Client: The target is a ricin B lectin domain-containing protein from Bailinhaonella thermotolerans: MLVAAAGLGVLATTVVTTPSSAAPAKAGHGPYYYIIAGHSGRSLMAETRWTPDGPGVLQAGGNDASHHWRVLNWGHAVVLVNRHTGLCATVPLGDDRRVRQERCDTGVLIRERATWRVESPRALWAGRYQHFRSYYNGDCMDVYGKSRRKFKIVQHFPCHGDWNQRFRLVRVPGT

My starting design is a 65-residue minibinder: MDFSDYSKYSSKDIRKLLIKVLRKHFGGKSKELIKILKKTEDSTKLLKLFDEFIKKEGFIVFKYK

Modelled complex:
């Protein structure tokens, strides 16, 4: 379900909760986080080049703003907004297996597709590794082929127990 | 609402998303719109019809901050 709020499908009562450790960041300041893949130790980067299919997310390992993510959290739900692009990490429509970036502000059209479920909000903010599972289709965020190389695609893939589907947050210093 | 990111998607995929969203969040209120969407081939029209429905029938309580 979209958010672990008690009000299933209730139009008037969707609970808005303040993210526990990502709470009120000043506009444009942060806090921001690296998202670290468990198998490789590499940080995730927003692809910045426009393509007809839309920019994706890559396993990379740099430290510029394309590697920084604002993390919005409500209960188990997280939304990941890239600092550089301003776009949300998203499960696309159709048969596209990549995690893509799309505008965060198309309301219910993006809500589930940009929302990921973490197993433990406590583990999330403690910087421990866990799955990020799509509220849209149940797939896990996944580094393709368990590759340890730079610039490999991040995809959505059926959840399994391996480390290329486990990610942790590391706060970007100074944010 | 800016739907520019949706130009890359087929009308079939857009229609499936819109119907799923309408059924999940609007239920019976969206029954007549869903009938129209099933007969609509143009993706721009699909998104326009959806946007007009949302503006008319209600806001989404869930907000991004």
């Amino acid at each position: 379900m979209l958010v672990a709020a008690a009000g299933l499908g209730v139009l008037a009562t969707t609970v808005v909760t303040t993210p526990s450790s990502a709470a009120p960041a000043k506009a444009g300041h942060g806090p921001y986080y690296y998202i670290i893949a468990g198998h490789s130790g590499r940080s995730l980067m927003a692809e910045t080049r426009w393509t007809p299919d839309g920019p994706g997310v890559l396993q990379a390992g740099g430290n510029d703003a394309s590697h920084h993510w604002r993390v919005l959290n409500w209960g188990h739900a997280v939304v990941l907004v890239n600092r550089h692009t301003g776009l949300c990490a998203t499960v696309p429509l159709g048969d596209d297996r990549r995690v893509r970036q799309e505008r965060c502000d198309t309301g219910v059209l993006i809500r589930e597709r940009a929302t990921w479920r973490v197993e433990s909000p406590r583990a999330l903010w403690a910087g421990r590794y866990q799955h990020f599972r799509s509220y849209y289709n149940g797939d896990c965020m996944d580094v393709y082929g368990k590759s340890r190389r730079k610039f490999k695609i991040v995809q959505h893939f059926p959840c399994h127990g391996d480390w290329n589907q486990r990610f942790r947050l590391v706060r970007v210093p100074g944010t | 609402m800016d739907f520019s990111d949706y130009s890359k998607y087929s009308s079939k995929d857009i229609r499936k998303l819109l119907i799923k969203v309408l059924r999940k969040h609007f239920g019976g209120k969206s029954k007549e719109l869903i009938k129209i969407l099933k007969k609509t081939e143009d993706s721009t029209k699909l998104l326009k019809l959806f946007d007009e429905f949302i503006k008319k029938e209600g806001f989404i309580v869930f907000k991004y901050k």

How does it sit?

Consultant: All structures and outcomes here are computed, not measured. The binder's opening loop lies along target D53, E102 and R103. Its first helix meets target L93, L109, E112 and Y136, while F50 in its third helix rests on target V108 and L109. The best design so far serves as the reference.

Client: Binder D2 forms a salt bridge with target R103, and V61, in the tail, grazes target L11. How does the D2W, V61N variant compare?

Consultant: It is predicted to bind more weakly than the reference. The pose shifts, W2 takes over from binder F3 on target L109, and N61 finds no steady partner. Either substitution could be responsible.

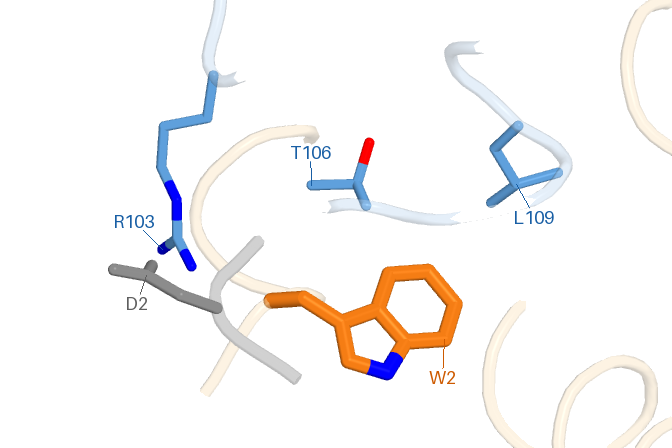
D2W near target R103, T106 and L109, with the old side chain gray, the new one orange and target residues blue. In every panel, a dashed line is a polar contact in that particular model; the discussion ignores those that don't recur across predictions.

Client: L17 lies against target L93 and L109, and F62 against R111. Are L17G and F62D likely to hurt the interaction?

Consultant: No, they are expected to help, and this becomes the reference. G17 only brushes the target and D62 has no steady contact, but the binder resettles, bringing its V21 onto target Y136 and its L18 onto I110. Removing bulk may let the first helix seat better.

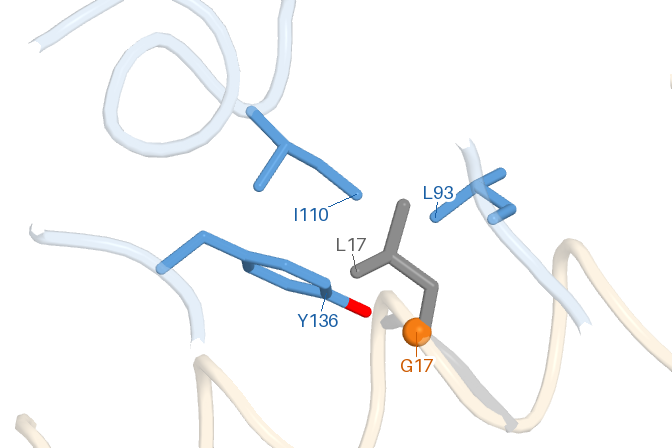
L17G near target L93, I110 and Y136, with the old binder overlaid on the new pose.

Client: F50 now rests on target L109 and I110, and nearby K55 skims target L11. Would F50M with K55Y hurt the grip?

Consultant: Yes, predicted binding weakens sharply, and no reliable pose emerges. Flexible methionine may be a poor replacement for a rigid ring here, though K55Y could also be at fault.

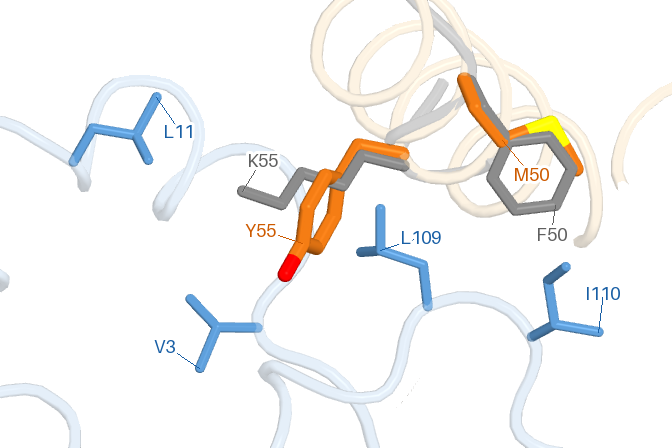
F50M and K55Y overlaid on the earlier pose, near target V3, L11, L109 and I110.

Client: D5 pairs with target R103 but sits near the like-charged E102. K20 touches target Y136 and N137, while I60 and K65 have no steady partners. Where does D5G, K20H, I60D, K65M stand?

Consultant: Ahead in the predictions, so it becomes the reference. In a shifted pose, H20 hydrogen-bonds to the backbone of target Y136, and M65 settles against target A77, R111 and T115. G5 hardly touches, and D60 stays free. Less charge repulsion and a nonpolar anchor in the tail are both plausible reasons.

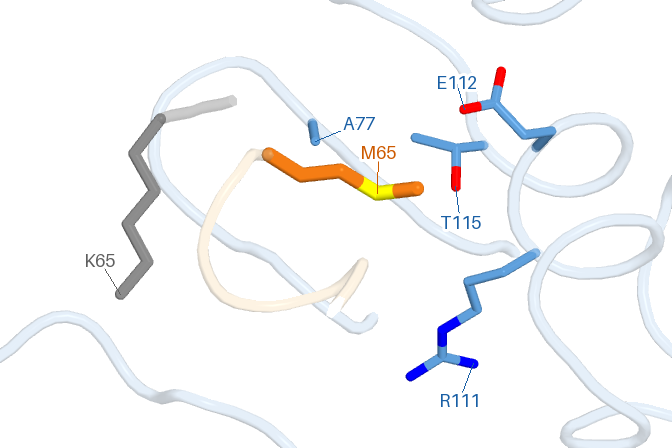
K65M near target A77, R111, E112 and T115, with the old binder overlaid on the new pose.

Client: D2 still pairs with target R103, and D13, in the first helix, touches target G94. How does D2S, D13E bind?

Consultant: About as well as the reference, by prediction, so the reference stays. E13 keeps the contact, while S2 only grazes target R103. That salt bridge seems dispensable.

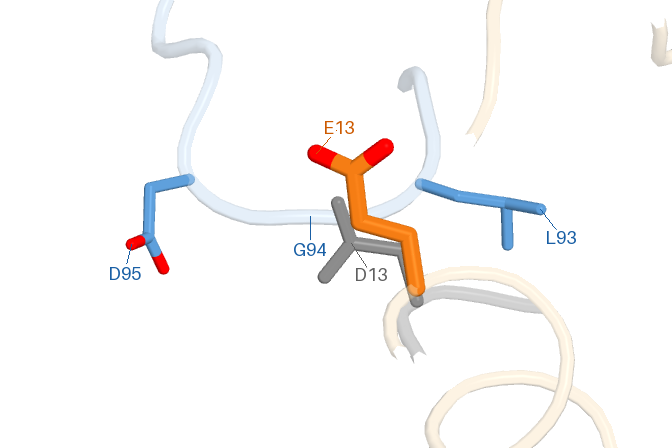
D13E beside target L93, G94 and D95.

Client: I14 in the first helix brushes target L93, and L47 in the third brushes L109. Are I14V and L47M likely to hurt?

Consultant: No, the predicted interaction stays about the same, and neither is kept. V14 remains marginal. M47 reaches target L109, but the tail loses its contacts with target W74 and A77, perhaps offsetting that.

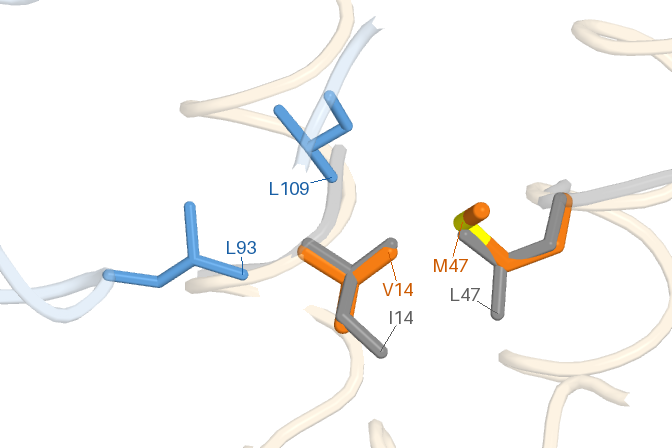
L47M and I14V near target L93 and L109.

Client: G17 lightly touches target L93, L109 and Y136, and L18 leans on L109. Would G17E with L18W hurt the grip?

Consultant: Yes, modelled binding is much weaker. E17 gains a salt bridge with target R113 and W18 meets V108, but the pose shifts, taking binder Y6 off target L109 and binder V21 off Y136. The added bulk probably unseats the helix.

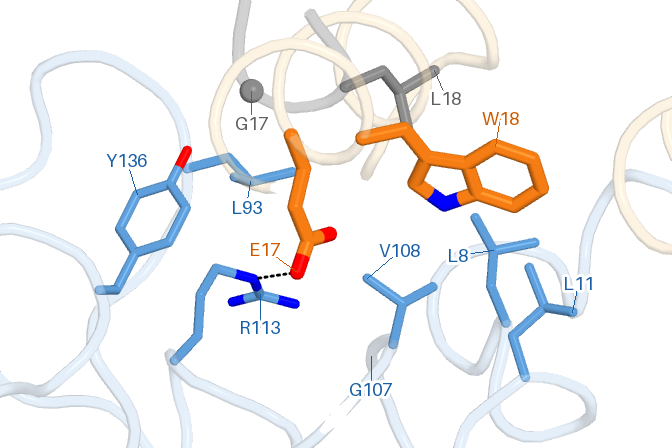
G17E and L18W near target L93, V108, R113 and Y136.

Client: H20 hydrogen-bonds to the backbone of target Y136. K24 does the same with Y135 and forms a salt bridge with E112. Where does H20F, K24L stand?

Consultant: Far behind, as predicted. The binder adopts a different pose, with F20 among target R111, E112, T115 and Y135, and L24 on W74. Neither new side chain can hydrogen-bond, so the old polar links likely help position the helix.

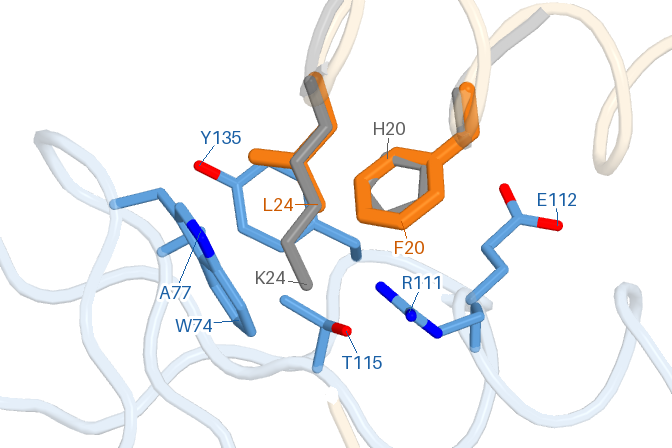
H20F and K24L near target W74, R111, E112 and Y135, with the old binder overlaid on the new pose.

Client: In the third helix, L47 skims target L109 and I54 sits on V108. How does L47I, I54Y compare?

Consultant: Its predicted binding is weaker. I47 loses touch, and although Y54 stays on target V108, binder K24 and H25 stop packing against Y135. The larger ring may disturb the fit some distance away.

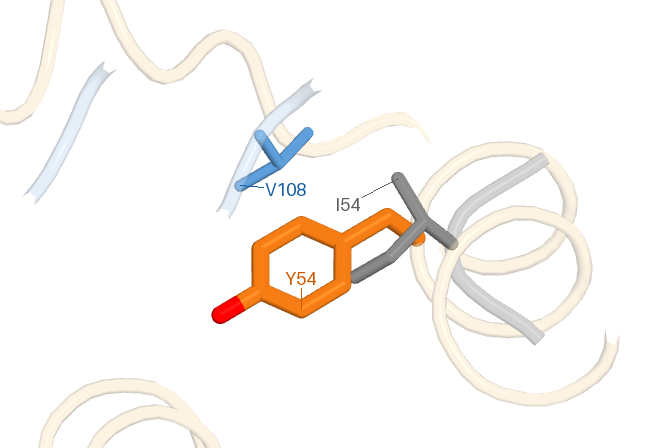
I54Y beside target V108.

Client: L18 contacts target L109, and V61 contacts V108 and R111. Are L18I and V61I likely to hurt?

Consultant: No, they should help, according to the prediction, and this becomes the reference. I61 lies against target R111 and E112. I18 eases off target L109, while binder F50 regains it. These small changes in shape may let the nonpolar side chains fit together better.

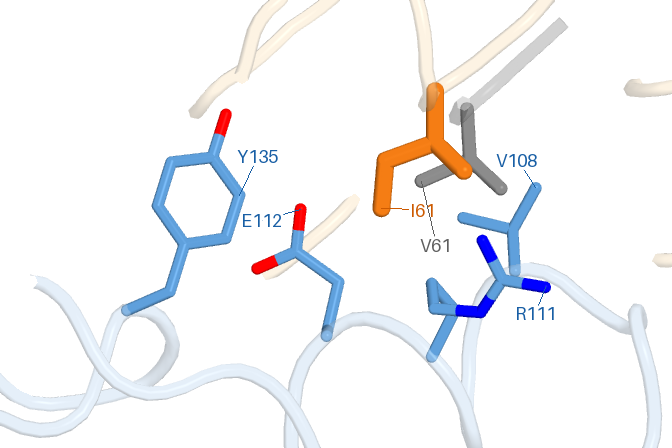
V61I near target V108, R111, E112 and Y135.

Client: D2 pairs with target R103, K8 hydrogen-bonds to the backbone of D53, F50 covers V108 and L109, and Y64 grazes Y135. Would D2R, K8N, F50Y and Y64F hurt the grip?

Consultant: Yes, predicted binding drops steeply. R2, N8 and F64 hold nothing steadily, and the pose shifts. Y50 hydrogen-bonds to the backbone of target L109 but leaves V108. Possible causes include charge repulsion from target R103, asparagine's shorter reach and a hydroxyl on a nonpolar patch.

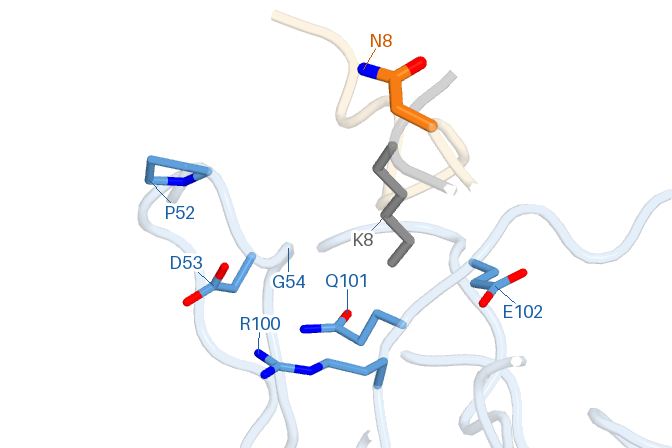
K8N near target P52, D53, G54 and E102.

Client: G17 still just brushes the target, and K56 has no partner. D62 now forms a salt bridge with target R111, and M65 rests on W74, A77, R111 and T115. Where does G17A, K56S, D62F, M65K stand?

Consultant: Far behind the reference in the modelling. A17 meets target L93, S56 stays free, F62 lies on target W74 and R111, and K65 makes backbone hydrogen bonds with R117 and Y135. These apparently cannot replace the tail's salt bridge and methionine packing, though A17 may contribute too.

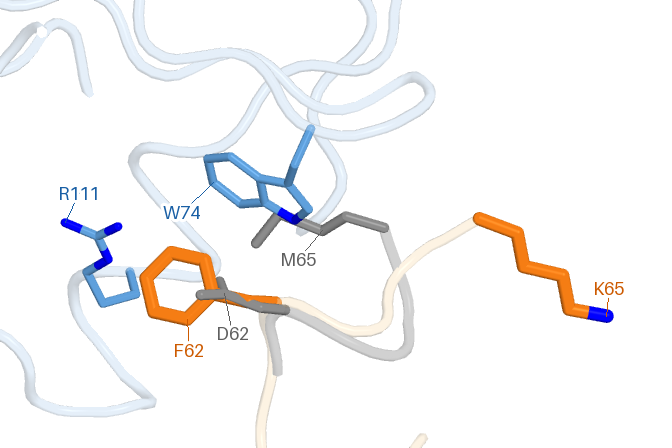
M65K and D62F near target W74 and R111, with the old binder overlaid on the new pose.

Client: K8 holds target D53. Y9 lies against target P92, L93 and E102, hydrogen-bonding to the last two. How does K8D, Y9E bind?

Consultant: Much more weakly, by prediction. Both new residues lose contact, and binder Y6 leaves target L109. Acids facing target D53 and E102 are probably repelled, and the tyrosine ring's packing is gone as well.

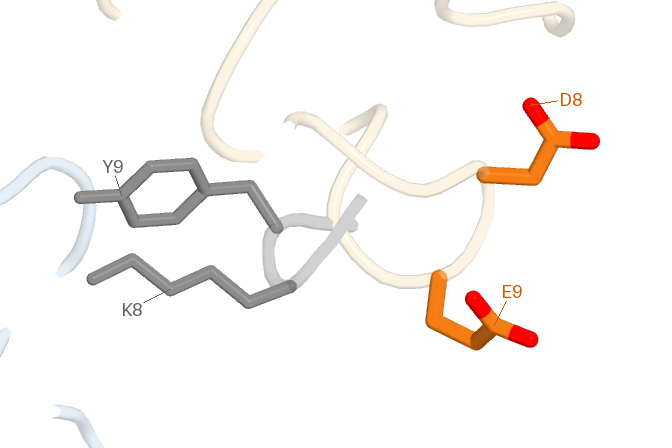
Y9E and K8D, with the old binder overlaid on the new pose and no target residue close enough to draw.

Client: Y6 spans target L93 and L109, and I54 sits on V108. Are Y6A and I54N likely to hurt?

Consultant: Yes, they are predicted to hurt. A6 no longer reaches, and polar N54 scarcely meets target V108. Both remove cover from nonpolar target residues, the likely cost.

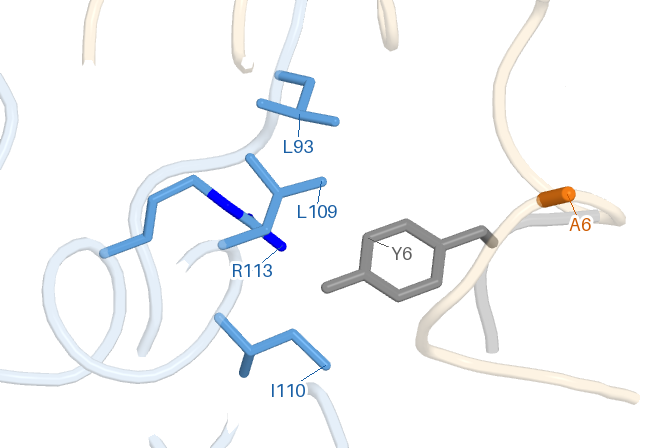
Y6A near target L93, L109, I110 and R113.

Client: D2 pairs with target R103, K8 holds D53, D13 touches L93 and G94, and I54 meets V108. Would D2Q, K8Y, D13A and I54L hurt the grip?

Consultant: Yes, binding is expected to weaken. Q2 lets go, and Y8 rests on target D53 and G54 without the hydrogen bond. A13 keeps only target L93. L54 stays on V108, but binder F50 slips off L109. Several small losses may add up.

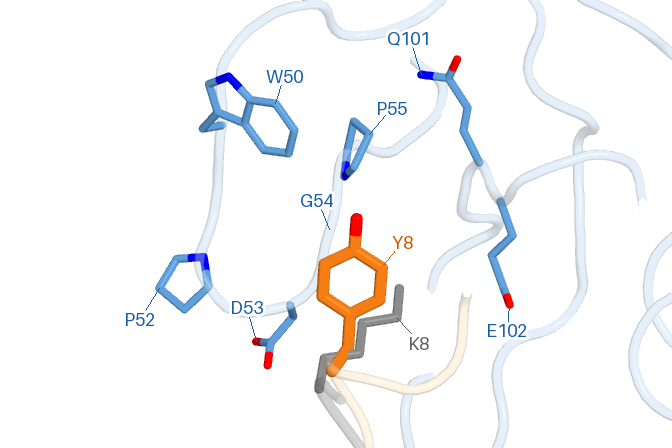
K8Y near target P52, D53, G54 and E102.

Client: S4 hydrogen-bonds to target R103, and F50 covers V108 and L109. Where does S4D, F50S stand?

Consultant: Behind, in the predictions. D4 only skims target R103 despite the opposite charge, and S50 loses contact. Serine is probably too small and polar for this patch.

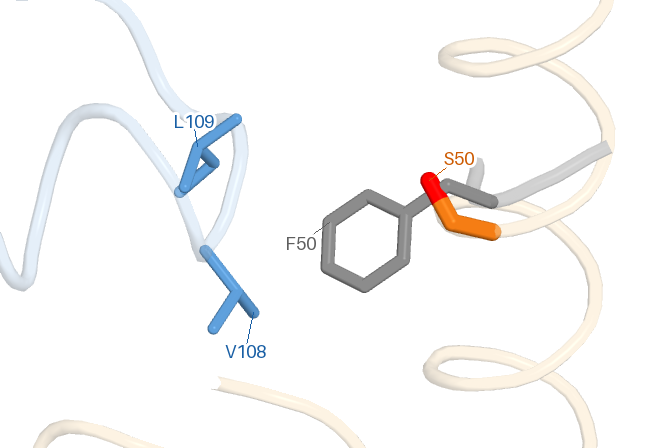
F50S near target V108 and L109.

Client: G17 lightly touches target L93, L109 and Y136, and F59, in the tail, rests on V108. How does G17A, F59L compare?

Consultant: It is modelled to bind more weakly. A17 contacts all three more fully, but L59 barely reaches target V108, and binder K24 and H25 stop packing against Y135. Even a methyl group may nudge the helix, or the lost ring may matter more.

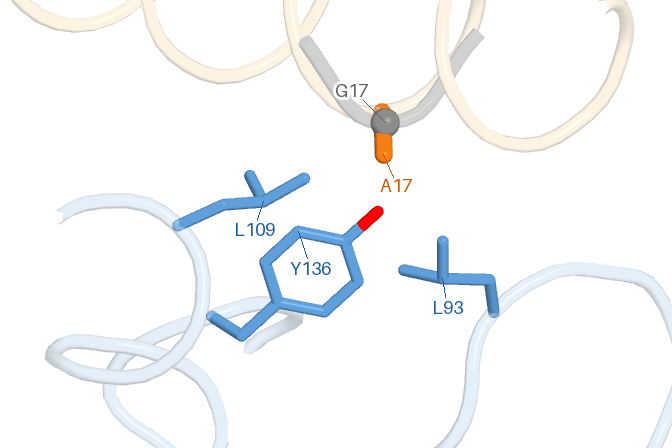
G17A among target L93, L109 and Y136.

Client: Y6 and Y9 flank target L93, V21 touches E112 and Y136, and D62 pairs with R111. Are Y6H, Y9R, V21A and D62A likely to hurt?

Consultant: Yes, badly, by prediction, and no placement is dependable enough to read contacts from. Altering the opening loop, first helix and tail together probably removes too much support.

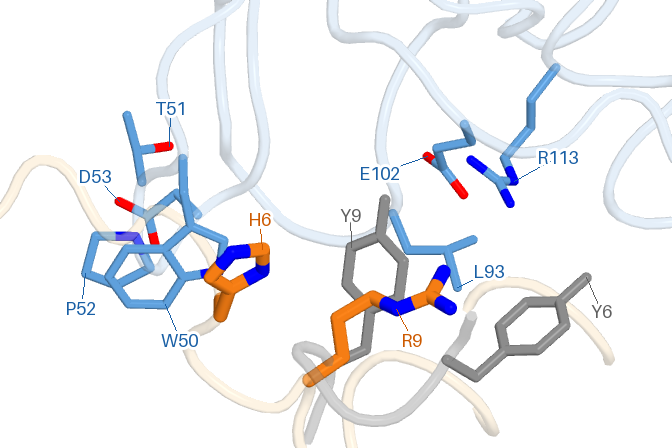
Y9R and Y6H overlaid on the earlier pose, near target D53, L93, E102 and R113.

Client: Which design is best overall?

Consultant: The one carrying D5G, L17G, L18I, K20H, I60D, V61I, F62D and K65M. It is predicted to bind far better than the start, with a confidently modelled interface: MDFSGYSKYSSKDIRKGIIHVLRKHFGGKSKELIKILKKTEDSTKLLKLFDEFIKKEGFDIDKYM

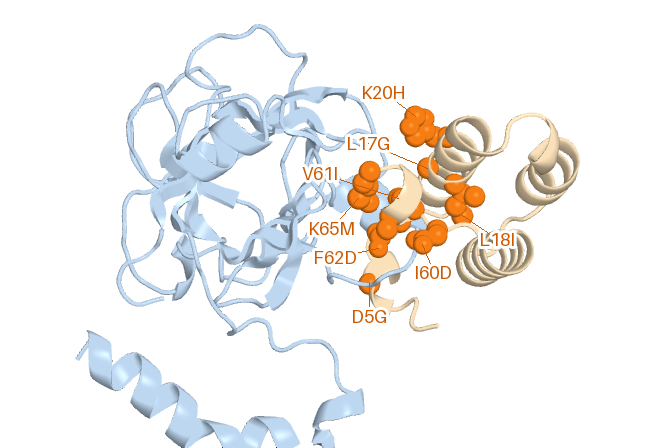
The final complex, with the target pale blue, the binder pale orange and side chains that differ from the start as orange spheres.

Client: What does this target want from a binder?

Consultant: Substitutions came in groups, so single positions are inferences. The predictions favor nonpolar cover over target L93, V108 and L109, supplied by binder Y6, Y9, F50, I54 and F59. Y9 also hydrogen-bonds to target E102, while K8 reaches D53.

In the first helix, they favor glycine at 17, a compact nonpolar residue at 18, and V21 against target Y136. Polar H20, K24 and H25 then engage target Y136, Y135 and E112. In the tail, they favor I61 and an acidic D62 beside target R111, with M65 against W74, A77 and T115. Binder positions 2, 13, 14 and 47 tolerate some modest changes.

The predictions argue against bulk at binder 17 and 18, acids at 8 and 9, purely nonpolar residues at 20 and 24, and replacing F50 or I54. A new contact seems to help only if the binder stays well seated elsewhere.